# Editing a minibinder against a LiaF-like domain

The target is the cell wall-active antibiotics response LiaF-like C-terminal domain-containing protein from Chloroflexota.

Target sequence: MNLEINSGAYEGMFDFGGLSLTNLDINDGAADVTINFSSPNQSEMETFRYDTGASNVKIENLANANFSVFDFSSGAGDYTLDFSGEWQRDATVKIESGLSNVILIVPEGVNVIATVEGGALNVSANSSWNQDGNIYRKDGQGIKLTIVIEMGAGNLTLTD

Starting binder sequence: DDDDDAPDRLYILVTDRDRLKLRFSDDDDDDIIIIFFDLDDKDKVIVEADDDDDDEAYVKYDDDQDEYVFTFEYDDHSIRIT

Structure prediction before any mutation:
Amino acid sequence: MNLEINSGAYEGMFDFGGLSLTNLDINDGAADVTINFSSPNQSEMETFRYDTGASNVKIENLANANFSVFDFSSGAGDYTLDFSGEWQRDATVKIESGLSNVILIVPEGVNVIATVEGGALNVSANSSWNQDGNIYRKDGQGIKLTIVIEMGAGNLTLTD
Amino acid sequence: DDDDDAPDRLYILVTDRDRLKLRFSDDDDDDIIIIFFDLDDKDKVIVEADDDDDDEAYVKYDDDQDEYVFTFEYDDHSIRIT
Repeated sequence: MNLEINSGAYEGMFDFGGLSLTNLDINDGAADVTINFSSPNQSEMETFRYDTGASNVKIENLANANFSVFDFSSGAGDYTLDFSGEWQRDATVKIESGLSNVILIVPEGVNVIATVEGGALNVSANSSWNQDGNIYRKDGQGIKLTIVIEMGAGNLTLTD
Repeated sequence: DDDDDAPDRLYILVTDRDRLKLRFSDDDDDDIIIIFFDLDDKDKVIVEADDDDDDEAYVKYDDDQDEYVFTFEYDDHSIRIT
């Protein structure tokens, strides 16, 4: 099924675990949102899109969403994106933000490549990440997770 | 003595195996609308609302797309499921 959520300002608590989402599209202006995928999505999701203005968003167990593309866009705010769960296939993540604090959590064992572009961006990666210029990697077996990050300013934290 | 203008709250979760629950509360922290969407029978929607709010959620058949469309609209909030 396709699920579309549009809102101006709200507090949201979503658990999409156990659904059969083919597309998920969330757009909001000023929100405080927690999202979980407590169990694997029952179908292959094409796109998960989250567009927000100035918000505080935490998304847990993103591997369980079973997306092909996760497209996250924000203007300002605080964001925690946790790529824990069970990966079933290769996936692409696109993250665009203006002025934000962004935390990306990628567990050990995930085969990930993260490319970072930014102006006044402070990037902090813990010792589980291998850095080569603007590219951050984790070695792993199985699926390939590709992350492309473009931030104007702020802080990006890569951890596990 | 906290803020009397609590934010609007939207909760979405899967309850029993067959239902998606949408719960919407306004700034009074009272439930305005509780909607159950049957995942196996998309033409069935159960709406529990205050007297004046029960028409904000509905299902319509879209002839052009040959599909049922669930819509919830309240103030500046909307949810669409196809």

All structures and binding outcomes described here are computational predictions, not measurements.

## 1. L10Y+K42Y+D76H+H77F

In the starting binder, the first reference, L10 rests against target Y10 and F14, K42 grazes target M1, and D76 and H77 hydrogen-bond to target G8 and S7, respectively. The variant is predicted to bind far less strongly. No reliable complex emerges, so the cause cannot be narrowed to one edit.

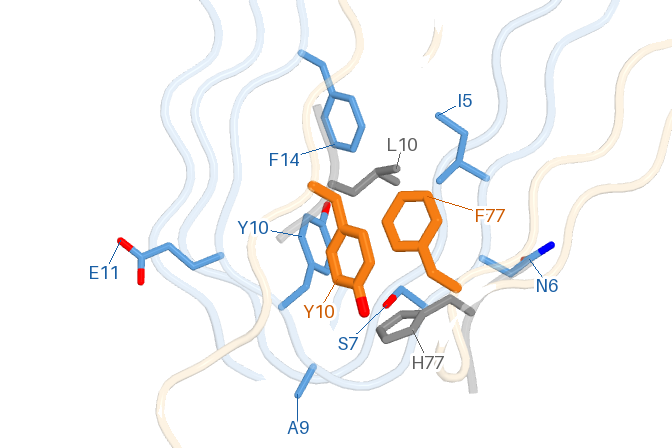
L10Y and H77F near target S7, Y10 and F14, with old side chains gray, new ones orange and target residues blue. Dashes in these pictures mark polar contacts in a single prediction; the text goes by what most predictions agree on, which may be fewer bonds.

## 2. Y11F+L39V+S78E+R80K

Binder Y11 touches target M13, L39 touches target M1 and L19, and S78 and R80 pair backbones with target N6 and E4. In our computational screen, these edits are predicted to weaken binding greatly. Binder F11 and K80 retain their partners, E78 adds a hydrogen bond to target N6 near the like-charged E4, and V39 loses target L19. That lost hydrophobic contact may contribute.

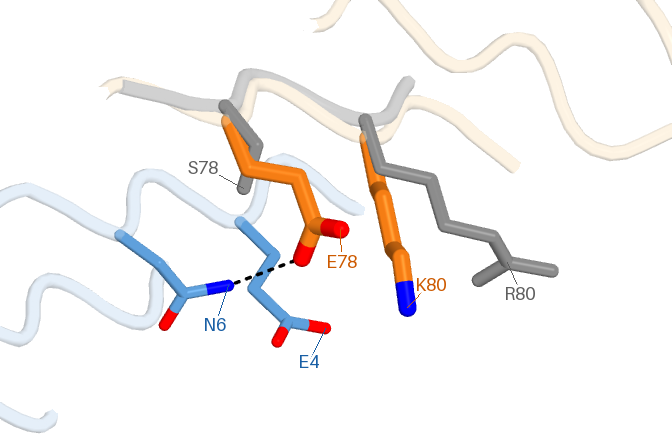
S78E and R80K beside target E4 and N6.

## 3. H77I

On binder strand 7, H77 lies against target S7 and hydrogen-bonds to it. Predicted binding after H77I remains comparable, and the reference stands. Isoleucine contacts target S7 and Y10, so nonpolar packing may offset the lost bond.

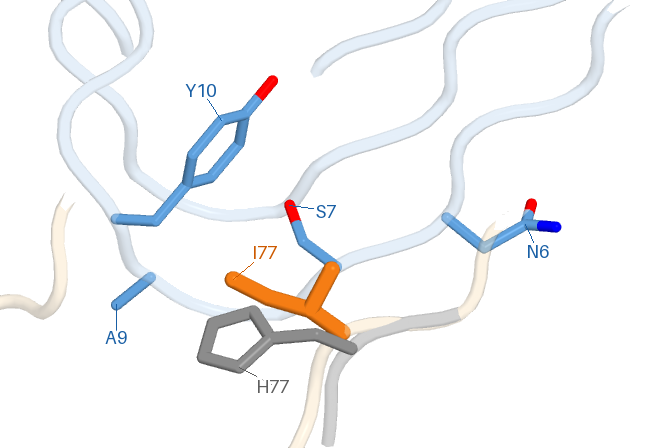
H77I beside target S7 and Y10.

## 4. L20M

Binder L20, on strand 2, touches target L19. The L20M variant is expected to bind about as strongly and is not adopted. Methionine reaches both target L19 and M1, but binder L39 loses M1, suggesting an even exchange.

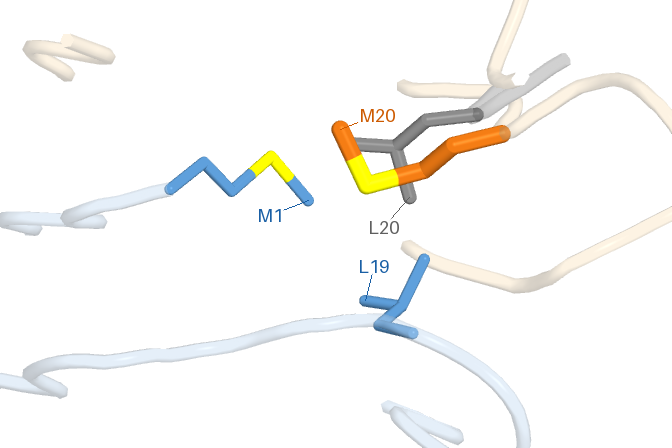
L20M with target M1 and L19.

## 5. D8K+L20F+I81L+T82S

Binder D8 and T82 hydrogen-bond to target E11 and N2, respectively, L20 touches target L19, and I81 meets target M1 and L3. The screen predicts much weaker binding. Binder K8 and L81 preserve their contacts, but F20 leaves target L19 and S82 keeps only its backbone bond to target N2. Either loss could matter.

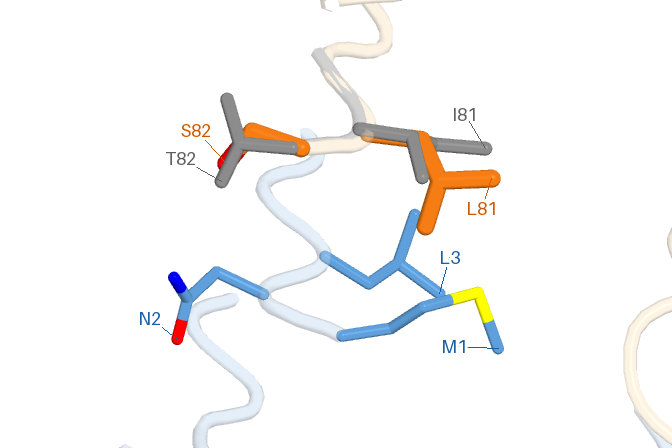
I81L and T82S beside target M1, N2 and L3.

## 6. L10R+I12L+S78G+R80L

On binder strand 1, L10 and I12 cover target I5, Y10, F14 and F16, while on strand 7, S78 and R80 pair with the target backbone. Modelled binding deteriorates sharply, leaving no dependable complex. A charge among aromatic rings and a flexible glycine within a strand are both plausible causes.

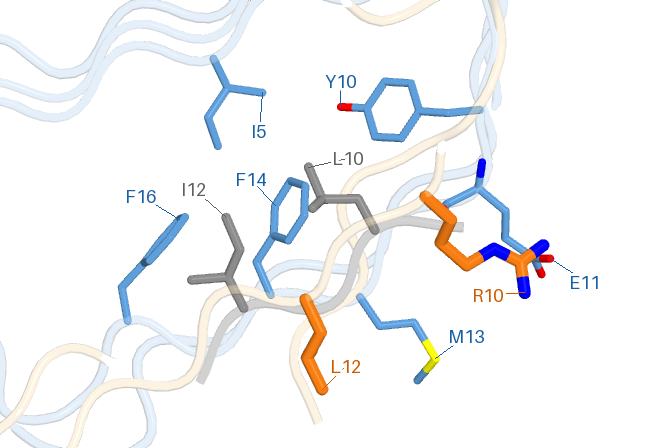
L10R and I12L, overlaid on the reference pose, near target I5, Y10, F14 and F16.

## 7. D62E

Binder D62, on strand 5, has no lasting contact with the target. The D62E variant is predicted to bind less strongly. Glutamate makes no contact either, and although binder I79 loses target I5, the contacts do not explain how the edit would cause this.

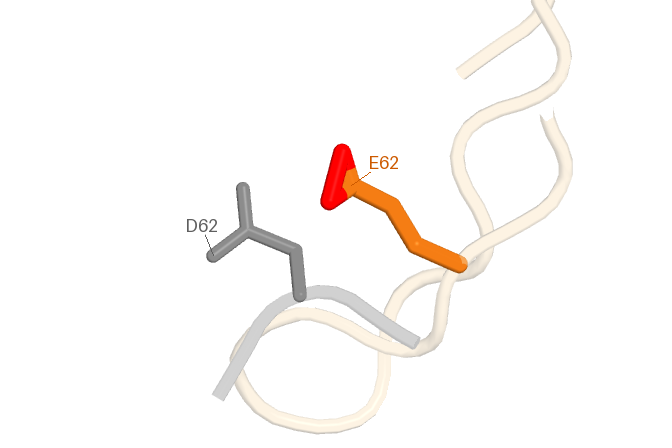
D62E, with the reference overlaid on the new pose and no target residue nearby.

## 8. R9K+T15I+L20I+H77F

Binder R9 forms a salt bridge with target E11, T15 has no stable partner, and L20 and H77 touch target L19 and S7. These edits are predicted to weaken binding greatly. Binder F77 reaches target I5, S7, Y10 and F14, but the salt bridge disappears, L10 loses target Y10 and I79 loses target I5. The new ring may compete with existing packing, though its effect is not isolated.

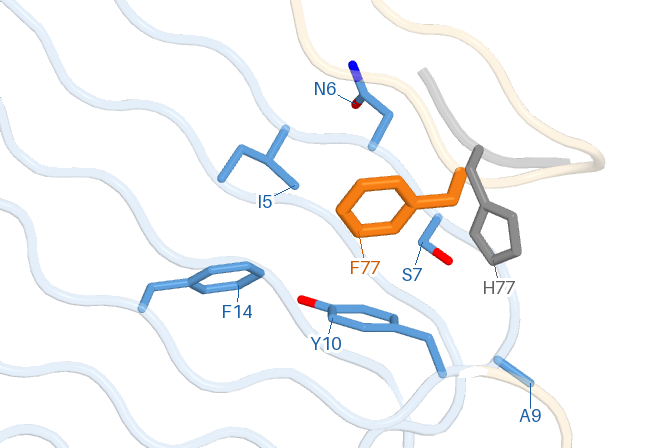
H77F among target I5, S7, Y10 and F14.

## 9. D8Q+R9L+Y11I+I81D

Binder D8 and R9 engage target E11, Y11 touches target M13, and I81 meets target M1 and L3. Computed binding deteriorates severely, and the binder cannot be placed reliably. Removing the salt bridge and setting aspartate against hydrophobic side chains could both be costly.

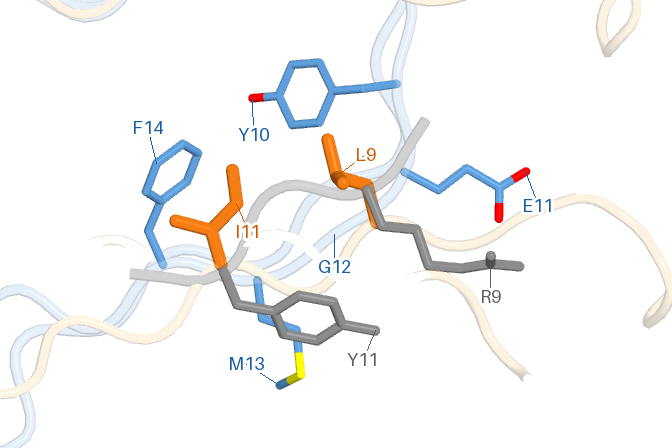
R9L and Y11I near target E11 and M13.

## 10. I79R

Binder I79, on strand 7, sits against target I5. The I79R variant is expected to bind far less strongly. No credible complex forms, presumably because a long, charged side chain suits this nonpolar contact poorly.

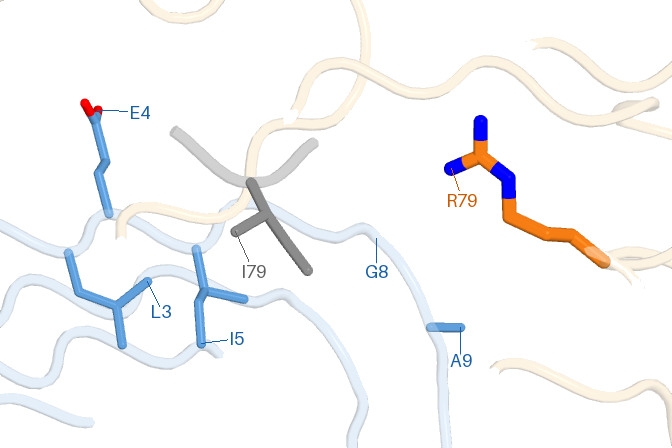
I79R, overlaid on the reference pose, near target L3, E4 and I5.

## 11. L10R

Binder L10 contacts target Y10 and F14 while its backbone pairs with target E11 and M13. In the screen, L10R is predicted to weaken binding greatly. The binding mode becomes uncertain, as in variant 6, and this edit alone suffices. Burying a charge likely costs more than the neighboring rings can repay.

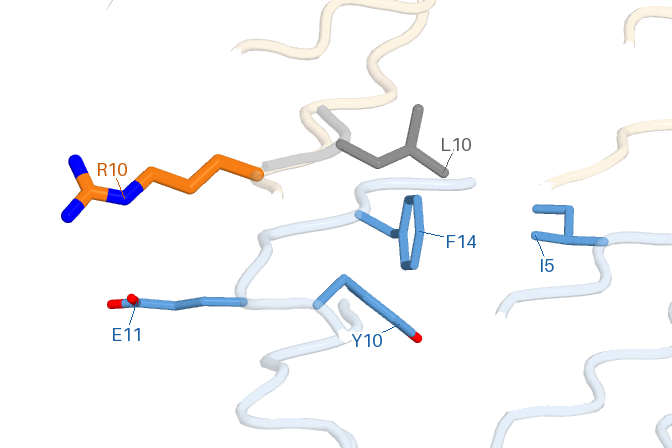
L10R beside target I5, Y10 and F14.

## 12. I12W+D76S+I79H+T82M

Binder I12 touches target I5, F14 and F16, I79 shares target I5, and D76 and T82 hydrogen-bond to target G8 and N2. Predicted binding deteriorates steeply, with no trustworthy arrangement of the chains. Bulky tryptophan and polar histidine may both disturb the packing around target I5.

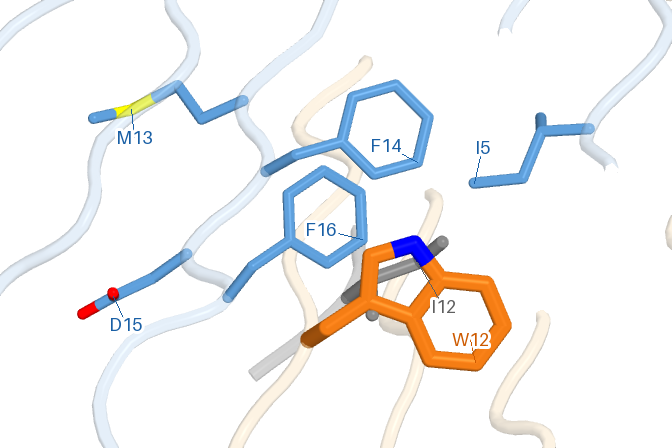
I12W near target I5, F14 and F16.

## 13. R19T

Binder R19, on strand 2, makes no sustained target contact. The R19T variant is predicted to bind more strongly and becomes the reference. Threonine also stays clear of the target, so contacts do not explain the gain. Its preference for strands might help the binder's own fold.

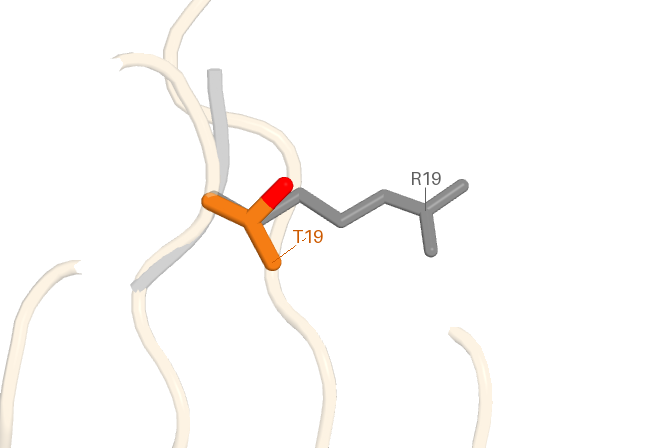
R19T, with no target residue close enough to draw.

## 14. I81F

Near the end of binder strand 7, I81 lies against target M1 and L3. Added to R19T, I81F is predicted to weaken binding greatly. Phenylalanine keeps both partners, but binder I12 loses target I5. The larger ring may shift the fit, suggesting that hydrophobicity alone is insufficient here.

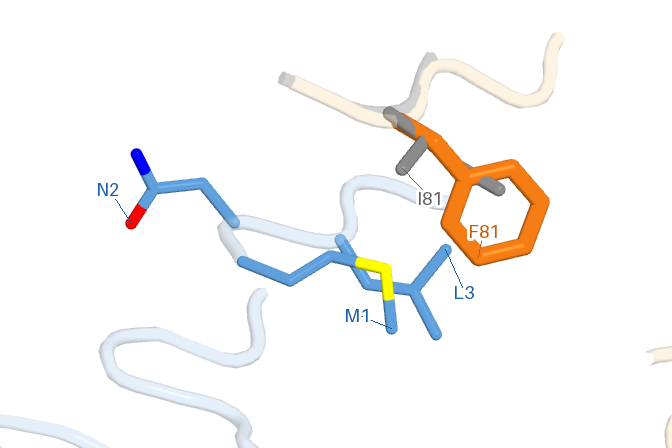
I81F beside target M1, N2 and L3.

## 15. P7R+L13K+V14R+S78E

Binder loop residue P7 touches target E11, L13 grazes target D15, V14 meets target L19, and S78 pairs backbones with target N6. Modelled binding improves, and these edits join R19T in the reference.

Binder K13 now lies against the oppositely charged target D15. Binder R14 contacts target G18 and L19 and hydrogen-bonds to the G18 backbone, as suits arginine's nonpolar stem and polar tip. Binder E78 adds a hydrogen bond to target N6 despite the nearby E4, while R7 only brushes the surface. The added contacts plausibly help, but no edit earns individual credit, and S78E also occurs in the unfavorable variant 2.

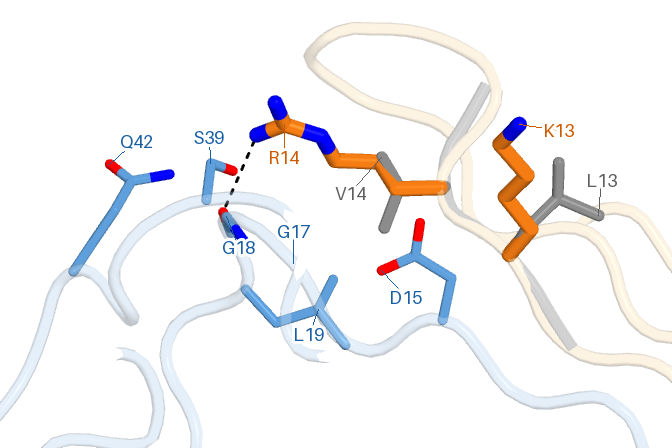
V14R and L13K near target D15, G18 and L19.

## 16. R9H+L20Q+E78Y+R80Q

Binder R9 now only grazes target E11, L20 touches target L19, and E78 and R80 hydrogen-bond to target N6 and E4. This variant is expected to bind far less strongly. Without a well-defined complex the cause is uncertain, although polar glutamine may be a poor partner for target L19.

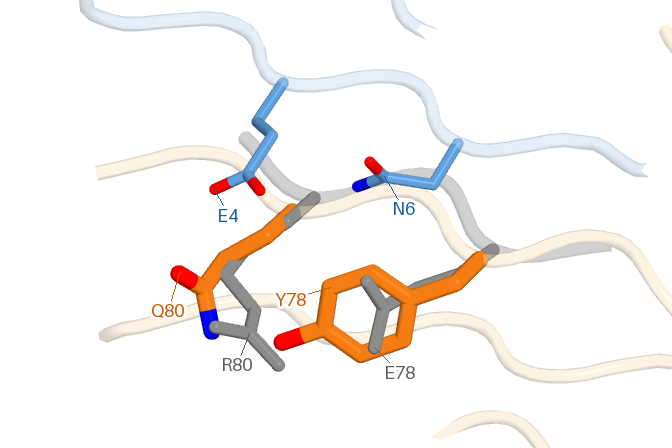
E78Y and R80Q beside target E4 and N6.

## 17. R7A+R9P+I12E+R14L

Binder R7 and R9 skim the target, I12 contacts target I5, F14 and F16, and R14 holds target G18 and L19. The screen predicts much weaker binding. The binder shifts, no edited residue holds a lasting contact, and backbone pairing with target E11 is lost. Proline may distort strand 1, and glutamate likely resists burial.

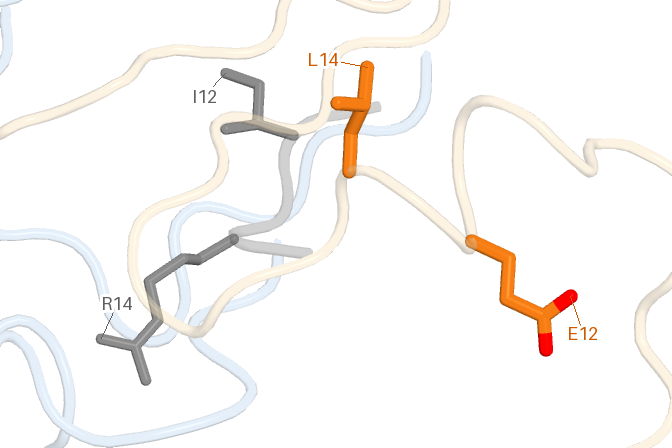
I12E and R14L, with the reference overlaid on the new pose and no target residue within drawing range.

## 18. I12W+D76Y+E78R+R80K

Binder I12 sits among target I5, F14 and F16, while D76, E78 and R80 hydrogen-bond to target G8, N6 and E4. Computed binding deteriorates sharply, and no convincing complex remains. I12W is shared with variant 12, which hints at crowding, but it is never tested alone.

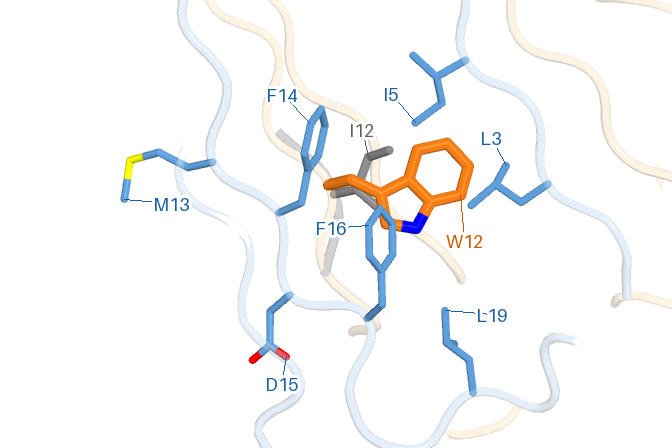
I12W among target L3, I5, F14, F16 and L19.

## What the predictions favor

The best design carries P7R+L13K+V14R+R19T+S78E. It has a confidently modelled interface and is predicted to bind far better than the starting binder.

Final sequence: DDDDDARDRLYIKRTDRDTLKLRFSDDDDDDIIIIFFDLDDKDKVIVEADDDDDDEAYVKYDDDQDEYVFTFEYDDHEIRIT

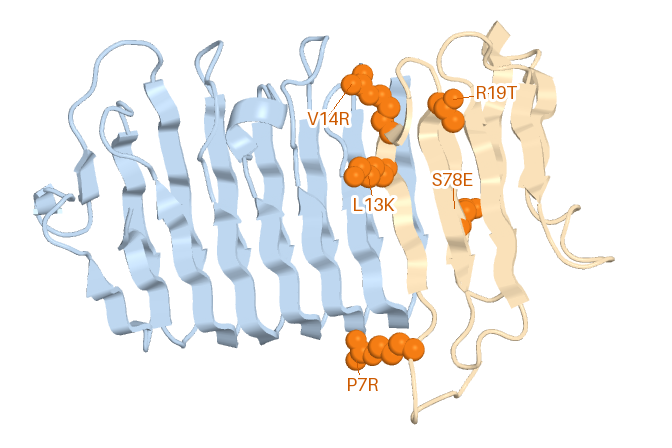
The final complex, with the target pale blue, the binder pale orange and side chains that differ from the start as orange spheres.

The predictions favor a binder that pairs two strands with the target backbone: strand 1 along target E11, M13 and D15, and strand 7 along target N2, E4 and N6. Medium-sized aliphatic side chains carry the packing. Binder L10 meets target Y10 and F14, I12 meets target I5, F14 and F16, I79 meets target I5, and I81 meets target M1 and L3, while binder L20 and L39 cover target L19.

Around this core, the predictions favor binder R7, K13, R14 and E78 as a set, plus threonine at position 19, outside the interface. Isoleucine at 77 and methionine at 20 appear tolerated. The clearest things to avoid are arginine at 10 or 79, phenylalanine at 81 and, less severely, glutamate at 62. Tryptophan or glutamate at 12 and aspartate at 81 also look unfavorable, though only on the evidence of combined edits.